This handout works with a nanobody, a single-domain antibody fragment, posed against a FaeA/PapI family transcriptional regulator from Enterobacterales. Relatives of this protein help control the genes for bacterial fimbriae. The structures and binding effects below are all computed; plausible as they may be, none has been measured.

Target sequence: MEGCNKGKQDNYSVIIDVIKYKFYCGEQWVSTRQIADAANMTIYQARQYLMSLSDAGVVIRAGGGKGGKVRWSLNY

Starting nanobody: QVQLVESGGGLVQAGGSLRLSCAASGYTLSNYDMGWFRQAPGKEREGVAAMNSDGSLALYADSVKGRFTISRDKGKNTVYLQMDSLKPEDTATYYCAALDSSSYSPIPSHWGQGTQVTVSS

In silico complex, binder last:
């Protein structure tokens, strides 16, 4: 694993970059599907990384209540 | 001092193409995420394309997706924006920007002076 990461972003960094770049392009809040598609991973993988980032205080989760999709933003 | 200089702007007919360049001096861009932004008169500056430092991730605003391509030159301190199928709505001052890839802040650390792109109908 460690030897394979040289010169390549880990999945946490890719997810952060997706949210950041979407923010630059006018999307303040980004869905789990948008992140998964842009980061080329499954929705399940993206959700697991995003939950960890949320627990670490790196991202803010919103929505996900009745009928609403979960949306993410950077906590900066 | 770090400086970013955009070039390649100009006047072009709708449906035409332009290629913008952004050259850096005073530091190496290989450690920075890079973005292209634009600002039309009376509007807020908006991001149109961004690319991470190793070029493995590129994202675009929906309004330019499929028409614009961001790229970077590994051997040069240069980032490009290829703009195809240009529309009058693309008329704006275009800026390149750099940000520290280790920052969670979406605020770019360095901005260029801008280059004008005008698309006539």

Residues are numbered straight along each chain as shown, not by an antibody scheme.

The starting design sits mainly on a helical face of the target. Target Tyr21 is a hub: binder Asp33 hydrogen-bonds to it, while Ala50, Leu57 and Leu59 pack against it. Binder Asn52 hydrogen-bonds to target Gln9, and its backbone bonds to Tyr21. Further along, Phe37, Leu99 and Pro108 of the binder rest on target Tyr24. The third loop (CDR3) also reaches target Ile16 and Val58 through Tyr104, and Phe23 and Tyr76 through Pro106. Two spots place like charges near each other: binder Asp33 by target Asp17, and binder Asp62 by target Glu27.

Each trial changes the baseline, meaning the best design so far. Try to answer each question before reading on.

### Trial 1: Ser103 to Tyr, Ile107 to Ala

Do Ser103 to Tyr and Ile107 to Ala, both in CDR3, leave binding unchanged?

Prediction: No, binding goes up. This pair becomes the new baseline. Ser103 offers only a backbone hydrogen bond to target Lys20; Tyr103 gives that up and packs against target Ile16. Position 107 grazes target Tyr24 before and after. A likely reason is the added aromatic surface at 103, but the two changes are not tested apart.

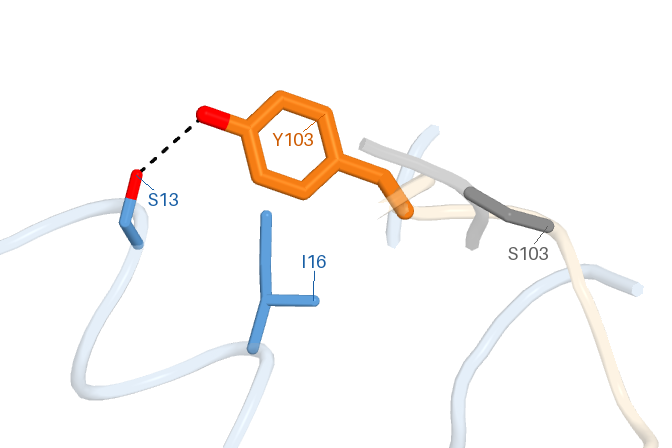
Ser103 to Tyr beside target Ser13 and Ile16, with the old side chain gray, the new one orange and the target blue. Here and below, any dashes link polar atoms that lie close in one sampled model; the text follows the consensus of the predictions, so the two can differ.

### Trial 2: Leu57 to Tyr, Leu59 to Gln, Tyr103 to Ile, Ala107 to Met

Tighter or looser binding after Leu57 to Tyr and Leu59 to Gln in CDR2, plus Tyr103 to Ile and Ala107 to Met in CDR3?

Prediction: Looser, by a wide margin, so the baseline stays. In the baseline, Leu57 packs on target Asp17, Val18 and Tyr21, Leu59 on Val18 and Tyr21, and Tyr103 on Ile16. The model finds no trustworthy placement for the variant, so its new contacts can't be read. Putting polar Gln in a greasy spot may hurt, but blame can't be divided among four changes.

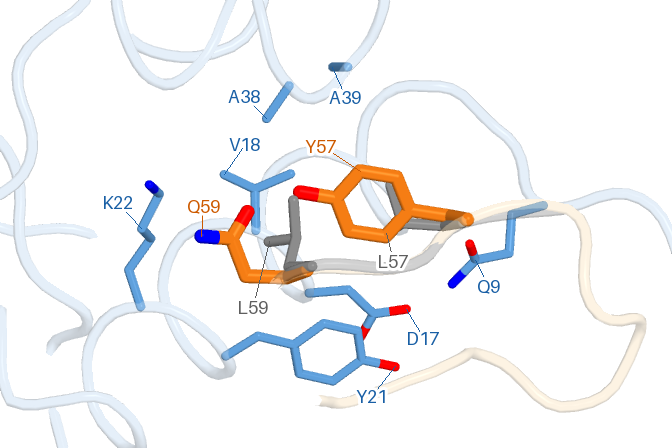
Leu57 to Tyr and Leu59 to Gln, laid onto the earlier design's pose, near target Gln9, Asp17, Val18, Tyr21, Lys22, Ala38 and Ala39.

### Trial 3: Tyr104 to His

Where does the Tyr104 to His variant land relative to the running best?

Prediction: On par, and the baseline is kept. Tyr104, in CDR3, packs on target Val58. His104 makes only light contact with target Asn75 and Tyr76, while neighboring binder Tyr103 takes over the packing on Val58. That handover probably explains why so little changes.

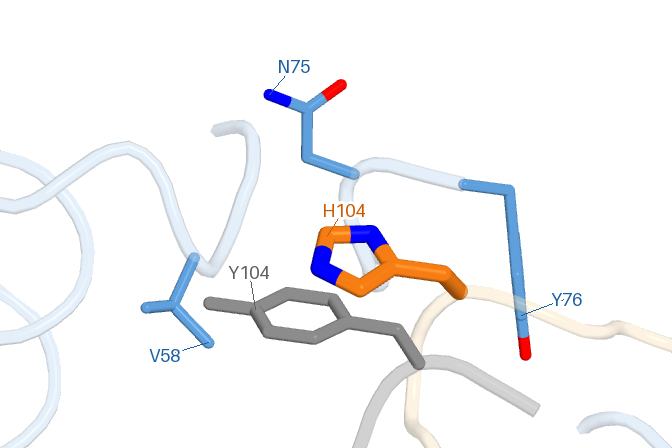
Tyr104 to His, with target Val58, Asn75 and Tyr76.

### Trial 4: Tyr104 to Lys, Ala107 to Gly

Do Tyr104 to Lys and Ala107 to Gly leave binding unchanged?

Prediction: Yes, roughly unchanged; the baseline stands. Lys104 leaves target Val58 and lightly touches Asn75 and Tyr76, much as His104 does. Gly107 still only brushes target Tyr24. Binder Tyr103 again covers Val58 and adds packing on target Leu74, which may make up for what Tyr104 gave.

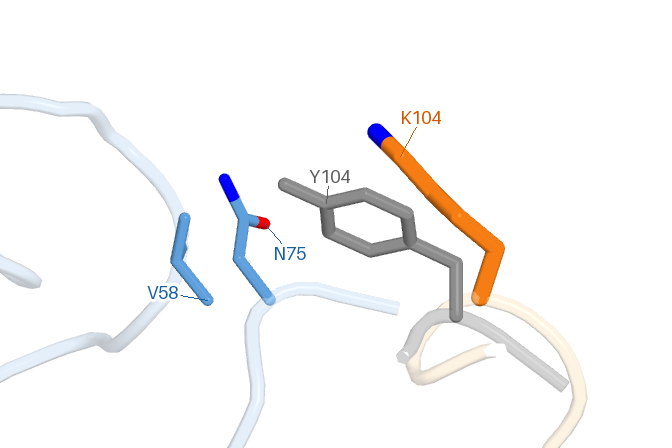
Tyr104 to Lys, with target Val58 and Asn75.

### Trial 5: Leu99 to Phe

Tighter or looser binding after Leu99 to Phe?

Prediction: Looser, and severely so; the baseline remains. Leu99, at the start of CDR3, packs between target Tyr21 and Tyr24. With Phe there, the model no longer settles on a reliable pose. Phe is greasy too, so the likelier problem is its larger, flat ring in a space that suits Leu.

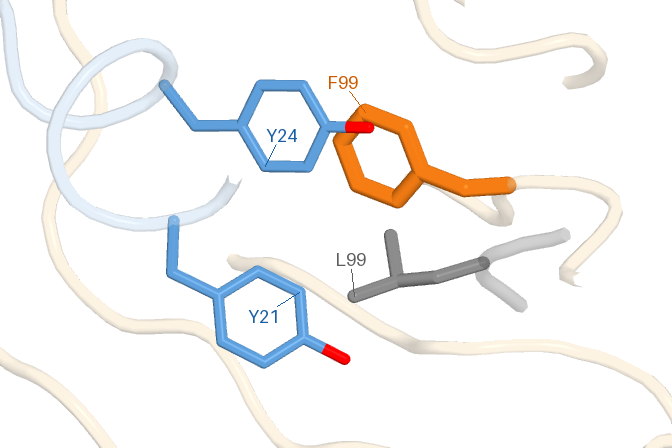
Leu99 to Phe, with target Tyr21 and Tyr24.

### Trial 6: Leu99 to Arg

Where does the Leu99 to Arg variant land relative to the running best?

Prediction: Far below it, so Leu99 stays in the baseline. The packing on target Tyr21 and Tyr24 is again at stake, and again no dependable pose emerges. Arg is longer than Leu and charged, so it probably suits this greasy spot poorly in both size and polarity.

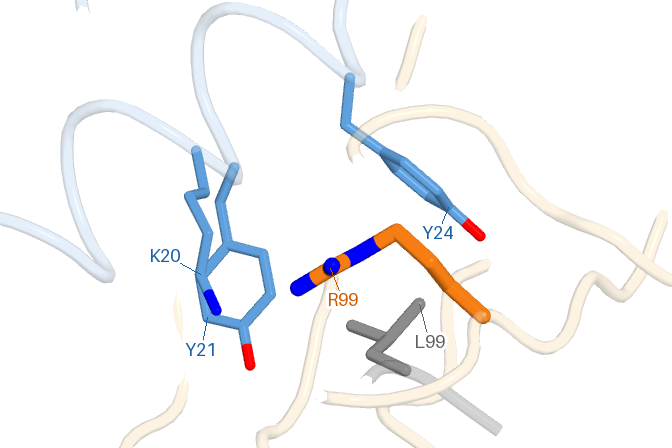
Leu99 to Arg, with target Lys20, Tyr21 and Tyr24.

### Trial 7: Ser105 to Phe

Does Ser105 to Phe leave binding unchanged?

Prediction: No, binding goes down, and the change is dropped. Small Ser105, in CDR3, lightly touches target Lys20, Tyr24 and Tyr76. Phe105 holds no lasting contact with the target, although neighboring binder Pro106 gains a backbone hydrogen bond to Tyr24. The bulky ring apparently finds no surface to rest on.

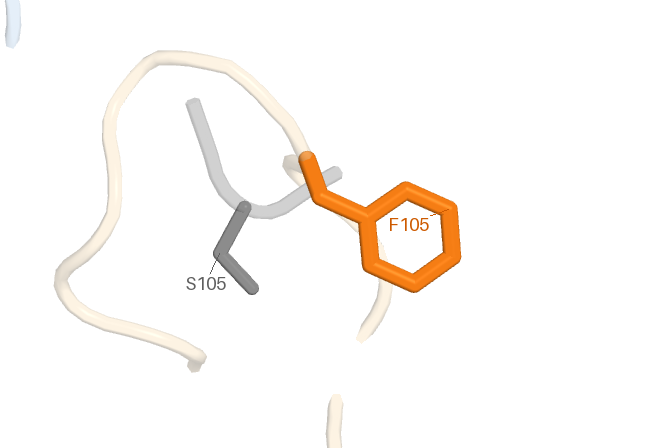
Ser105 to Phe, with no target residue close enough to be drawn.

### Trial 8: Tyr103 to Gly

Tighter or looser binding after Tyr103 to Gly?

Prediction: Looser, so the baseline keeps Tyr103. The Tyr ring packs on target Ile16; Gly103, with no side chain, only skims target Lys20. Binder Leu59 picks up packing on target Ala38, but this doesn't rescue the variant. Lost aromatic surface is the simplest explanation.

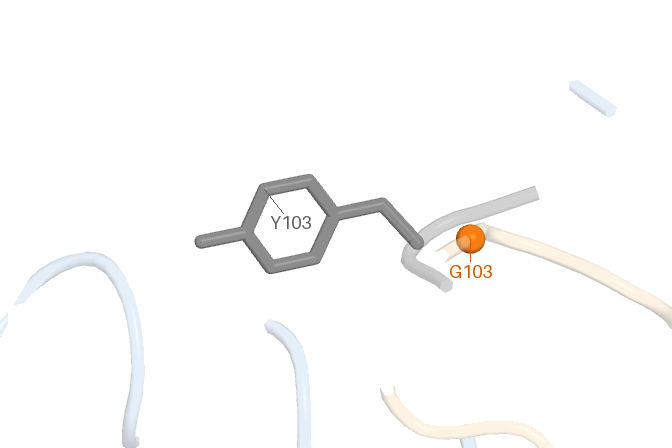
Tyr103 to Gly, with the old binder laid onto the new pose and no target residue close enough to be drawn.

### Trial 9: Asp54 to His

Where does the Asp54 to His variant land relative to the running best?

Prediction: On par; the baseline is unchanged. Asp54, in CDR2, has only light contact with target Gly7 and Lys8, and His54 keeps no steady contact at all. Elsewhere, the packing on target Val58 passes from binder Tyr104 to Tyr103. Asp54 seems to contribute little, even with a lysine nearby.

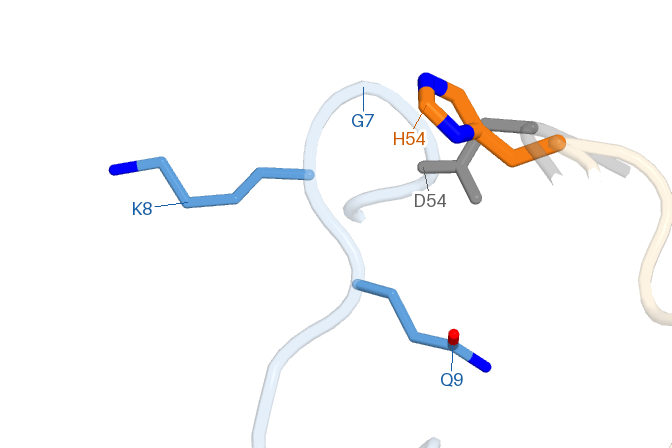
Asp54 to His, with target Gly7, Lys8 and Gln9.

### Trial 10: Asp54 to Leu

Does Asp54 to Leu leave binding unchanged?

Prediction: No, binding goes up, and Leu54 joins the baseline. Where Asp54 merely brushes target Gly7 and Lys8, Leu54 packs on Gly7 and Gln9. Binder Leu57 loses its packing on target Val18 in exchange. The gain plausibly comes from a greasy side chain covering surface that Asp and His leave open.

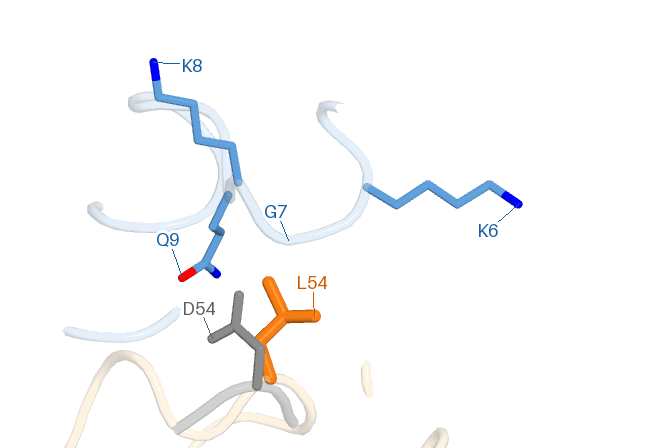
Asp54 to Leu, with target Lys6, Gly7, Lys8 and Gln9.

### Trial 11: Ser102 to Glu

Tighter or looser binding after Ser102 to Glu?

Prediction: Looser, so Ser102 stays. This CDR3 residue lies by target Lys20, and opposite charges might be expected to help. Yet Glu102 touches Lys20 as lightly as Ser102 does. The contacts don't explain the loss.

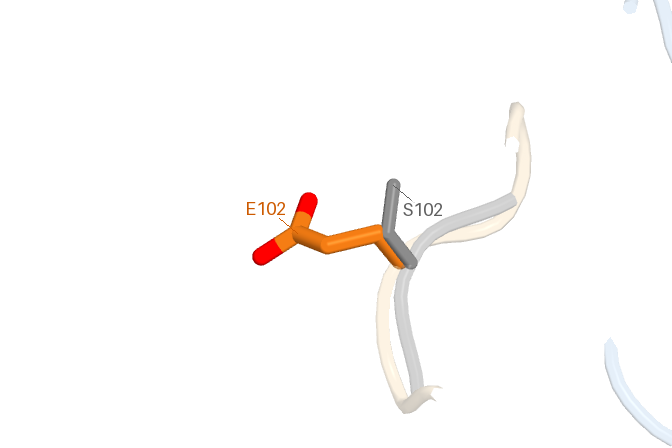
Ser102 to Glu, with no target residue close enough to be drawn.

### Trial 12: Pro106 to Lys

Where does the Pro106 to Lys variant land relative to the running best?

Prediction: Above it, making Lys106 part of the baseline. Pro106 packs on target Phe23 and Tyr76, and Lys106 packs on the same two rings. Binder Leu57 also regains target Val18. Lys has a long carbon chain that can lie along aromatic rings while its charge stays in water, which may be why it does well here.

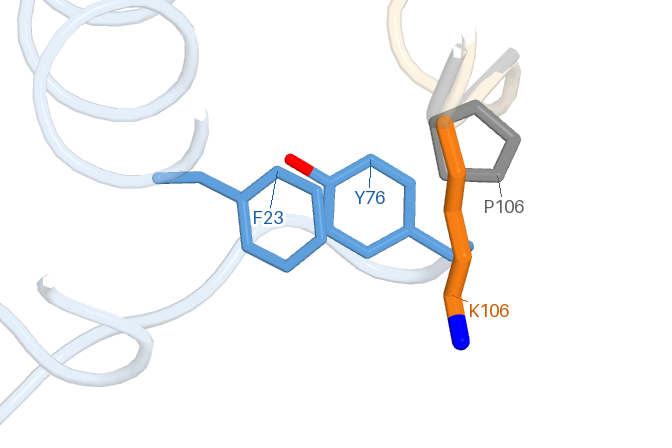
Pro106 to Lys, with target Phe23 and Tyr76.

### Trial 13: Tyr103 to Ser, Ser105 to Met

Do Tyr103 to Ser and Ser105 to Met leave binding unchanged?

Prediction: No, binding goes down, and by a lot; the baseline stays. Tyr103 now packs on target Val58 and Leu74, whereas Ser103 just grazes Lys20. Met105 gains a backbone hydrogen bond to target Tyr24, and binder Tyr104 moves onto Leu74. But the backbone bonds from binder Asp100 and Ser102 to Lys20 disappear. Losing the ring at 103 probably matters, as it did with Gly, though Met105 may share the blame.

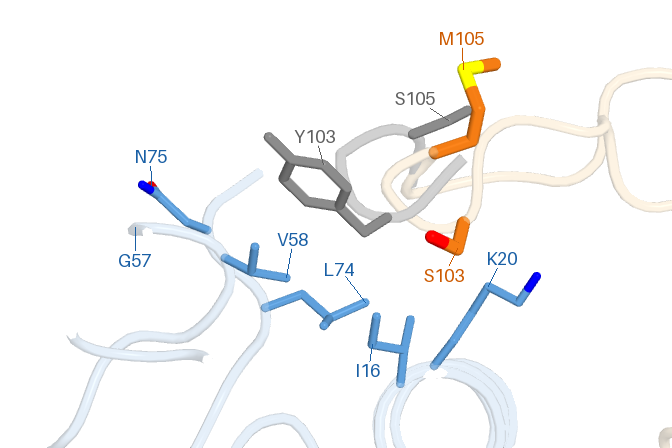
Tyr103 to Ser and Ser105 to Met, with target Ile16, Lys20, Gly57, Val58, Leu74 and Asn75.

### Trial 14: Ser56 to Tyr, Lys106 to Asn

Tighter or looser binding after Ser56 to Tyr in CDR2 and Lys106 to Asn in CDR3?

Prediction: Looser, and neither change is kept. Ser56 barely meets target Gln9; Tyr56 hydrogen-bonds to both its backbone and its side chain. Asn106 still packs on target Phe23 and Tyr76. Binder Leu57 gains target Asp17, but Leu54 loses Gln9. Asn's shorter side chain may cover the rings less well, though the pair hides which change costs more.

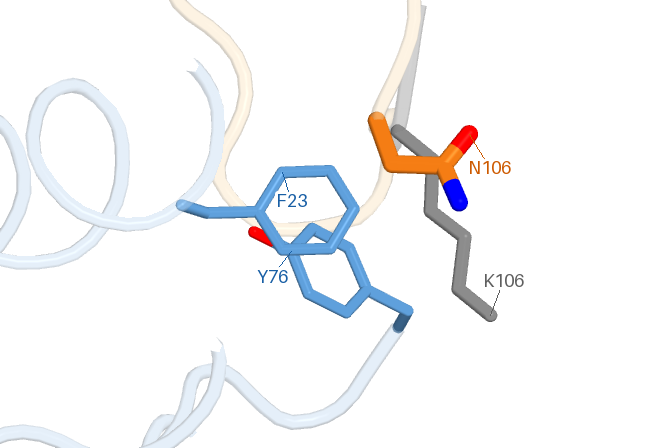
Lys106 to Asn, with target Phe23 and Tyr76.

### Trial 15: Asn52 to Phe

Where does the Asn52 to Phe variant land relative to the running best?

Prediction: Far below it, so Asn52 remains. This CDR2 residue hydrogen-bonds to target Gln9, and its backbone bonds to Tyr21. With Phe52 the model gives no pose worth trusting. Phe's side chain can't replace the hydrogen bond to Gln9, and its bulk may also disturb the fit.

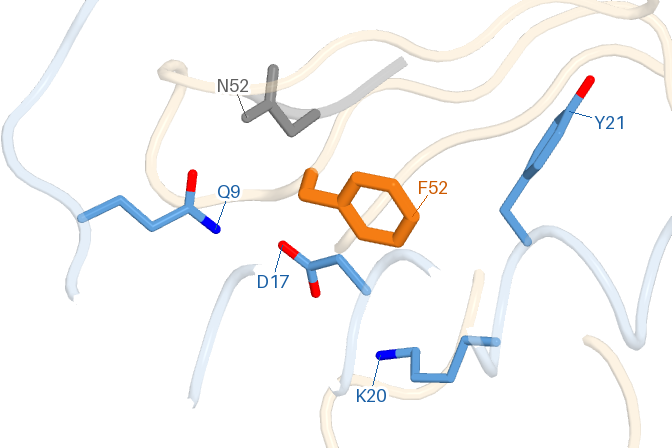
Asn52 to Phe, with target Gln9, Asp17, Lys20 and Tyr21.

### Trial 16: Ser101 to Phe

Does Ser101 to Phe leave binding unchanged?

Prediction: No, binding goes down sharply, and the baseline holds. Ser101, in CDR3, touches target Lys20 only lightly, and so does Phe101. The listed contacts therefore can't account for so large a drop; a bulky ring straining the loop is one possibility.

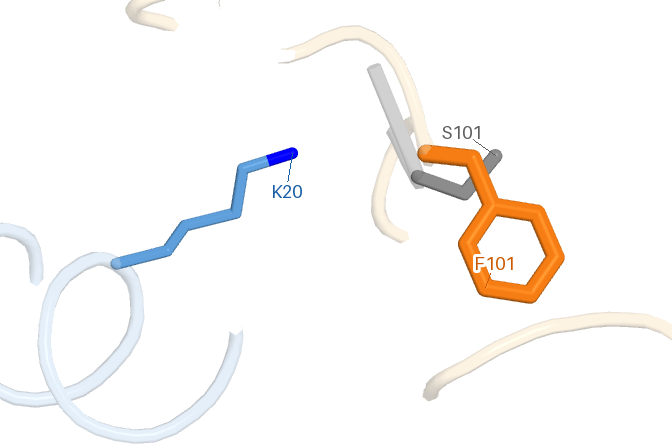
Ser101 to Phe, with target Lys20.

### Trial 17: Asp100 to Asn

Tighter or looser binding after Asp100 to Asn?

Prediction: Neither, really, and Asp100 stays in the baseline. The residue's backbone hydrogen-bonds to target Lys20 with either side chain. Since Asn is close to Asp in size and that bond survives, the negative charge seems to matter little here.

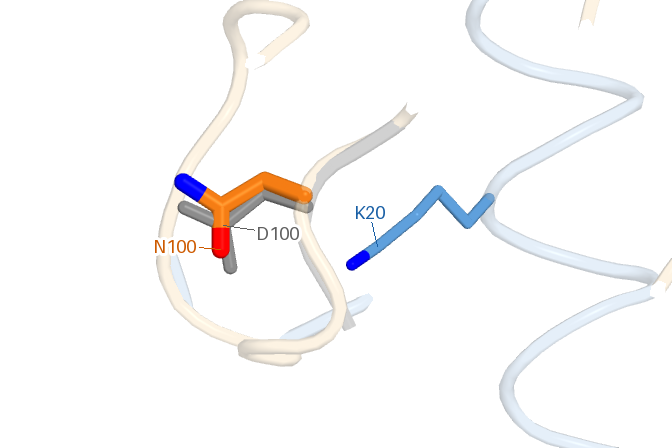
Asp100 to Asn, with target Lys20.

### Trial 18: Asn31 to Thr, Ser53 to Lys, Tyr104 to Arg, Ala107 to Lys

Where does the variant with Asn31 to Thr in CDR1, Ser53 to Lys in CDR2, and Tyr104 to Arg and Ala107 to Lys in CDR3 land relative to the running best?

Prediction: Above it, and all four changes are carried forward. Positions 31 and 53 have no steady target contact before or after. Arg104 lightly touches target Asn75 and Tyr76, as Tyr104 did, and Lys107 still grazes Tyr24. The contacts don't explain the gain, and no single change can claim it.

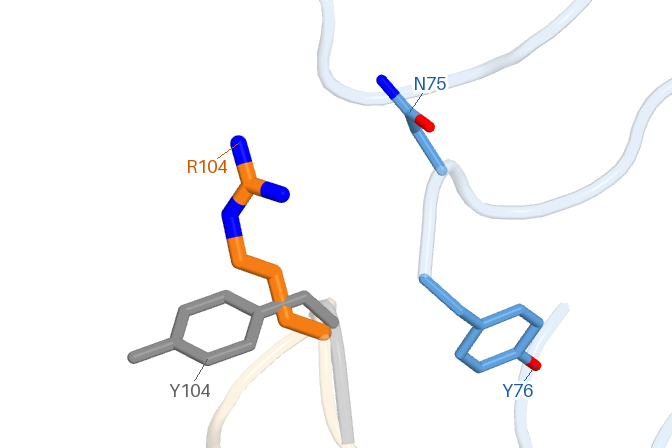
Tyr104 to Arg, with target Asn75 and Tyr76.

### The final design

The last baseline is the best design overall, predicted to bind far better than the start, with a confidently modelled interface.

Final nanobody: QVQLVESGGGLVQAGGSLRLSCAASGYTLSTYDMGWFRQAPGKEREGVAAMNKLGSLALYADSVKGRFTISRDKGKNTVYLQMDSLKPEDTATYYCAALDSSYRSKKPSHWGQGTQVTVSS

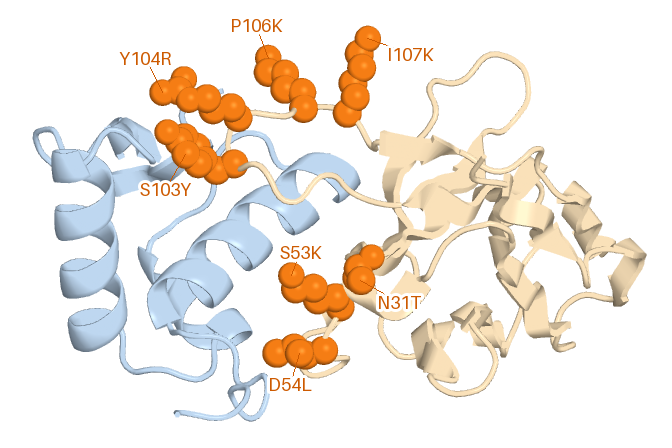
The whole final complex, with the target pale blue, the binder pale orange and the side chains that differ from the start as orange spheres.

### What this target wants from a binder

The predictions favor greasy, well-sized side chains around target Tyr21 and Tyr24. Leu99 is the clearest case, since both Phe and Arg there cost a great deal. Leu57 and Leu59 line the same region, but their replacements were tried only within a larger group. Asn52 is best kept for its hydrogen bond to target Gln9.

At 103 the predictions favor Tyr: Gly alone does worse, and Ser and Ile fail in combinations. At 54, Leu gains where His does not. At 106, Lys improves on Pro, while Asn fares worse in a pair. Position 104 is forgiving, with Arg arriving only as part of a group.

What to avoid is bulk at 101 and 105, where Phe hurts, and Glu at 102, despite target Lys20 nearby. The charge at 100 appears dispensable. Asp33 and Asp62, beside acidic target residues, were never varied, so their worth remains an open question.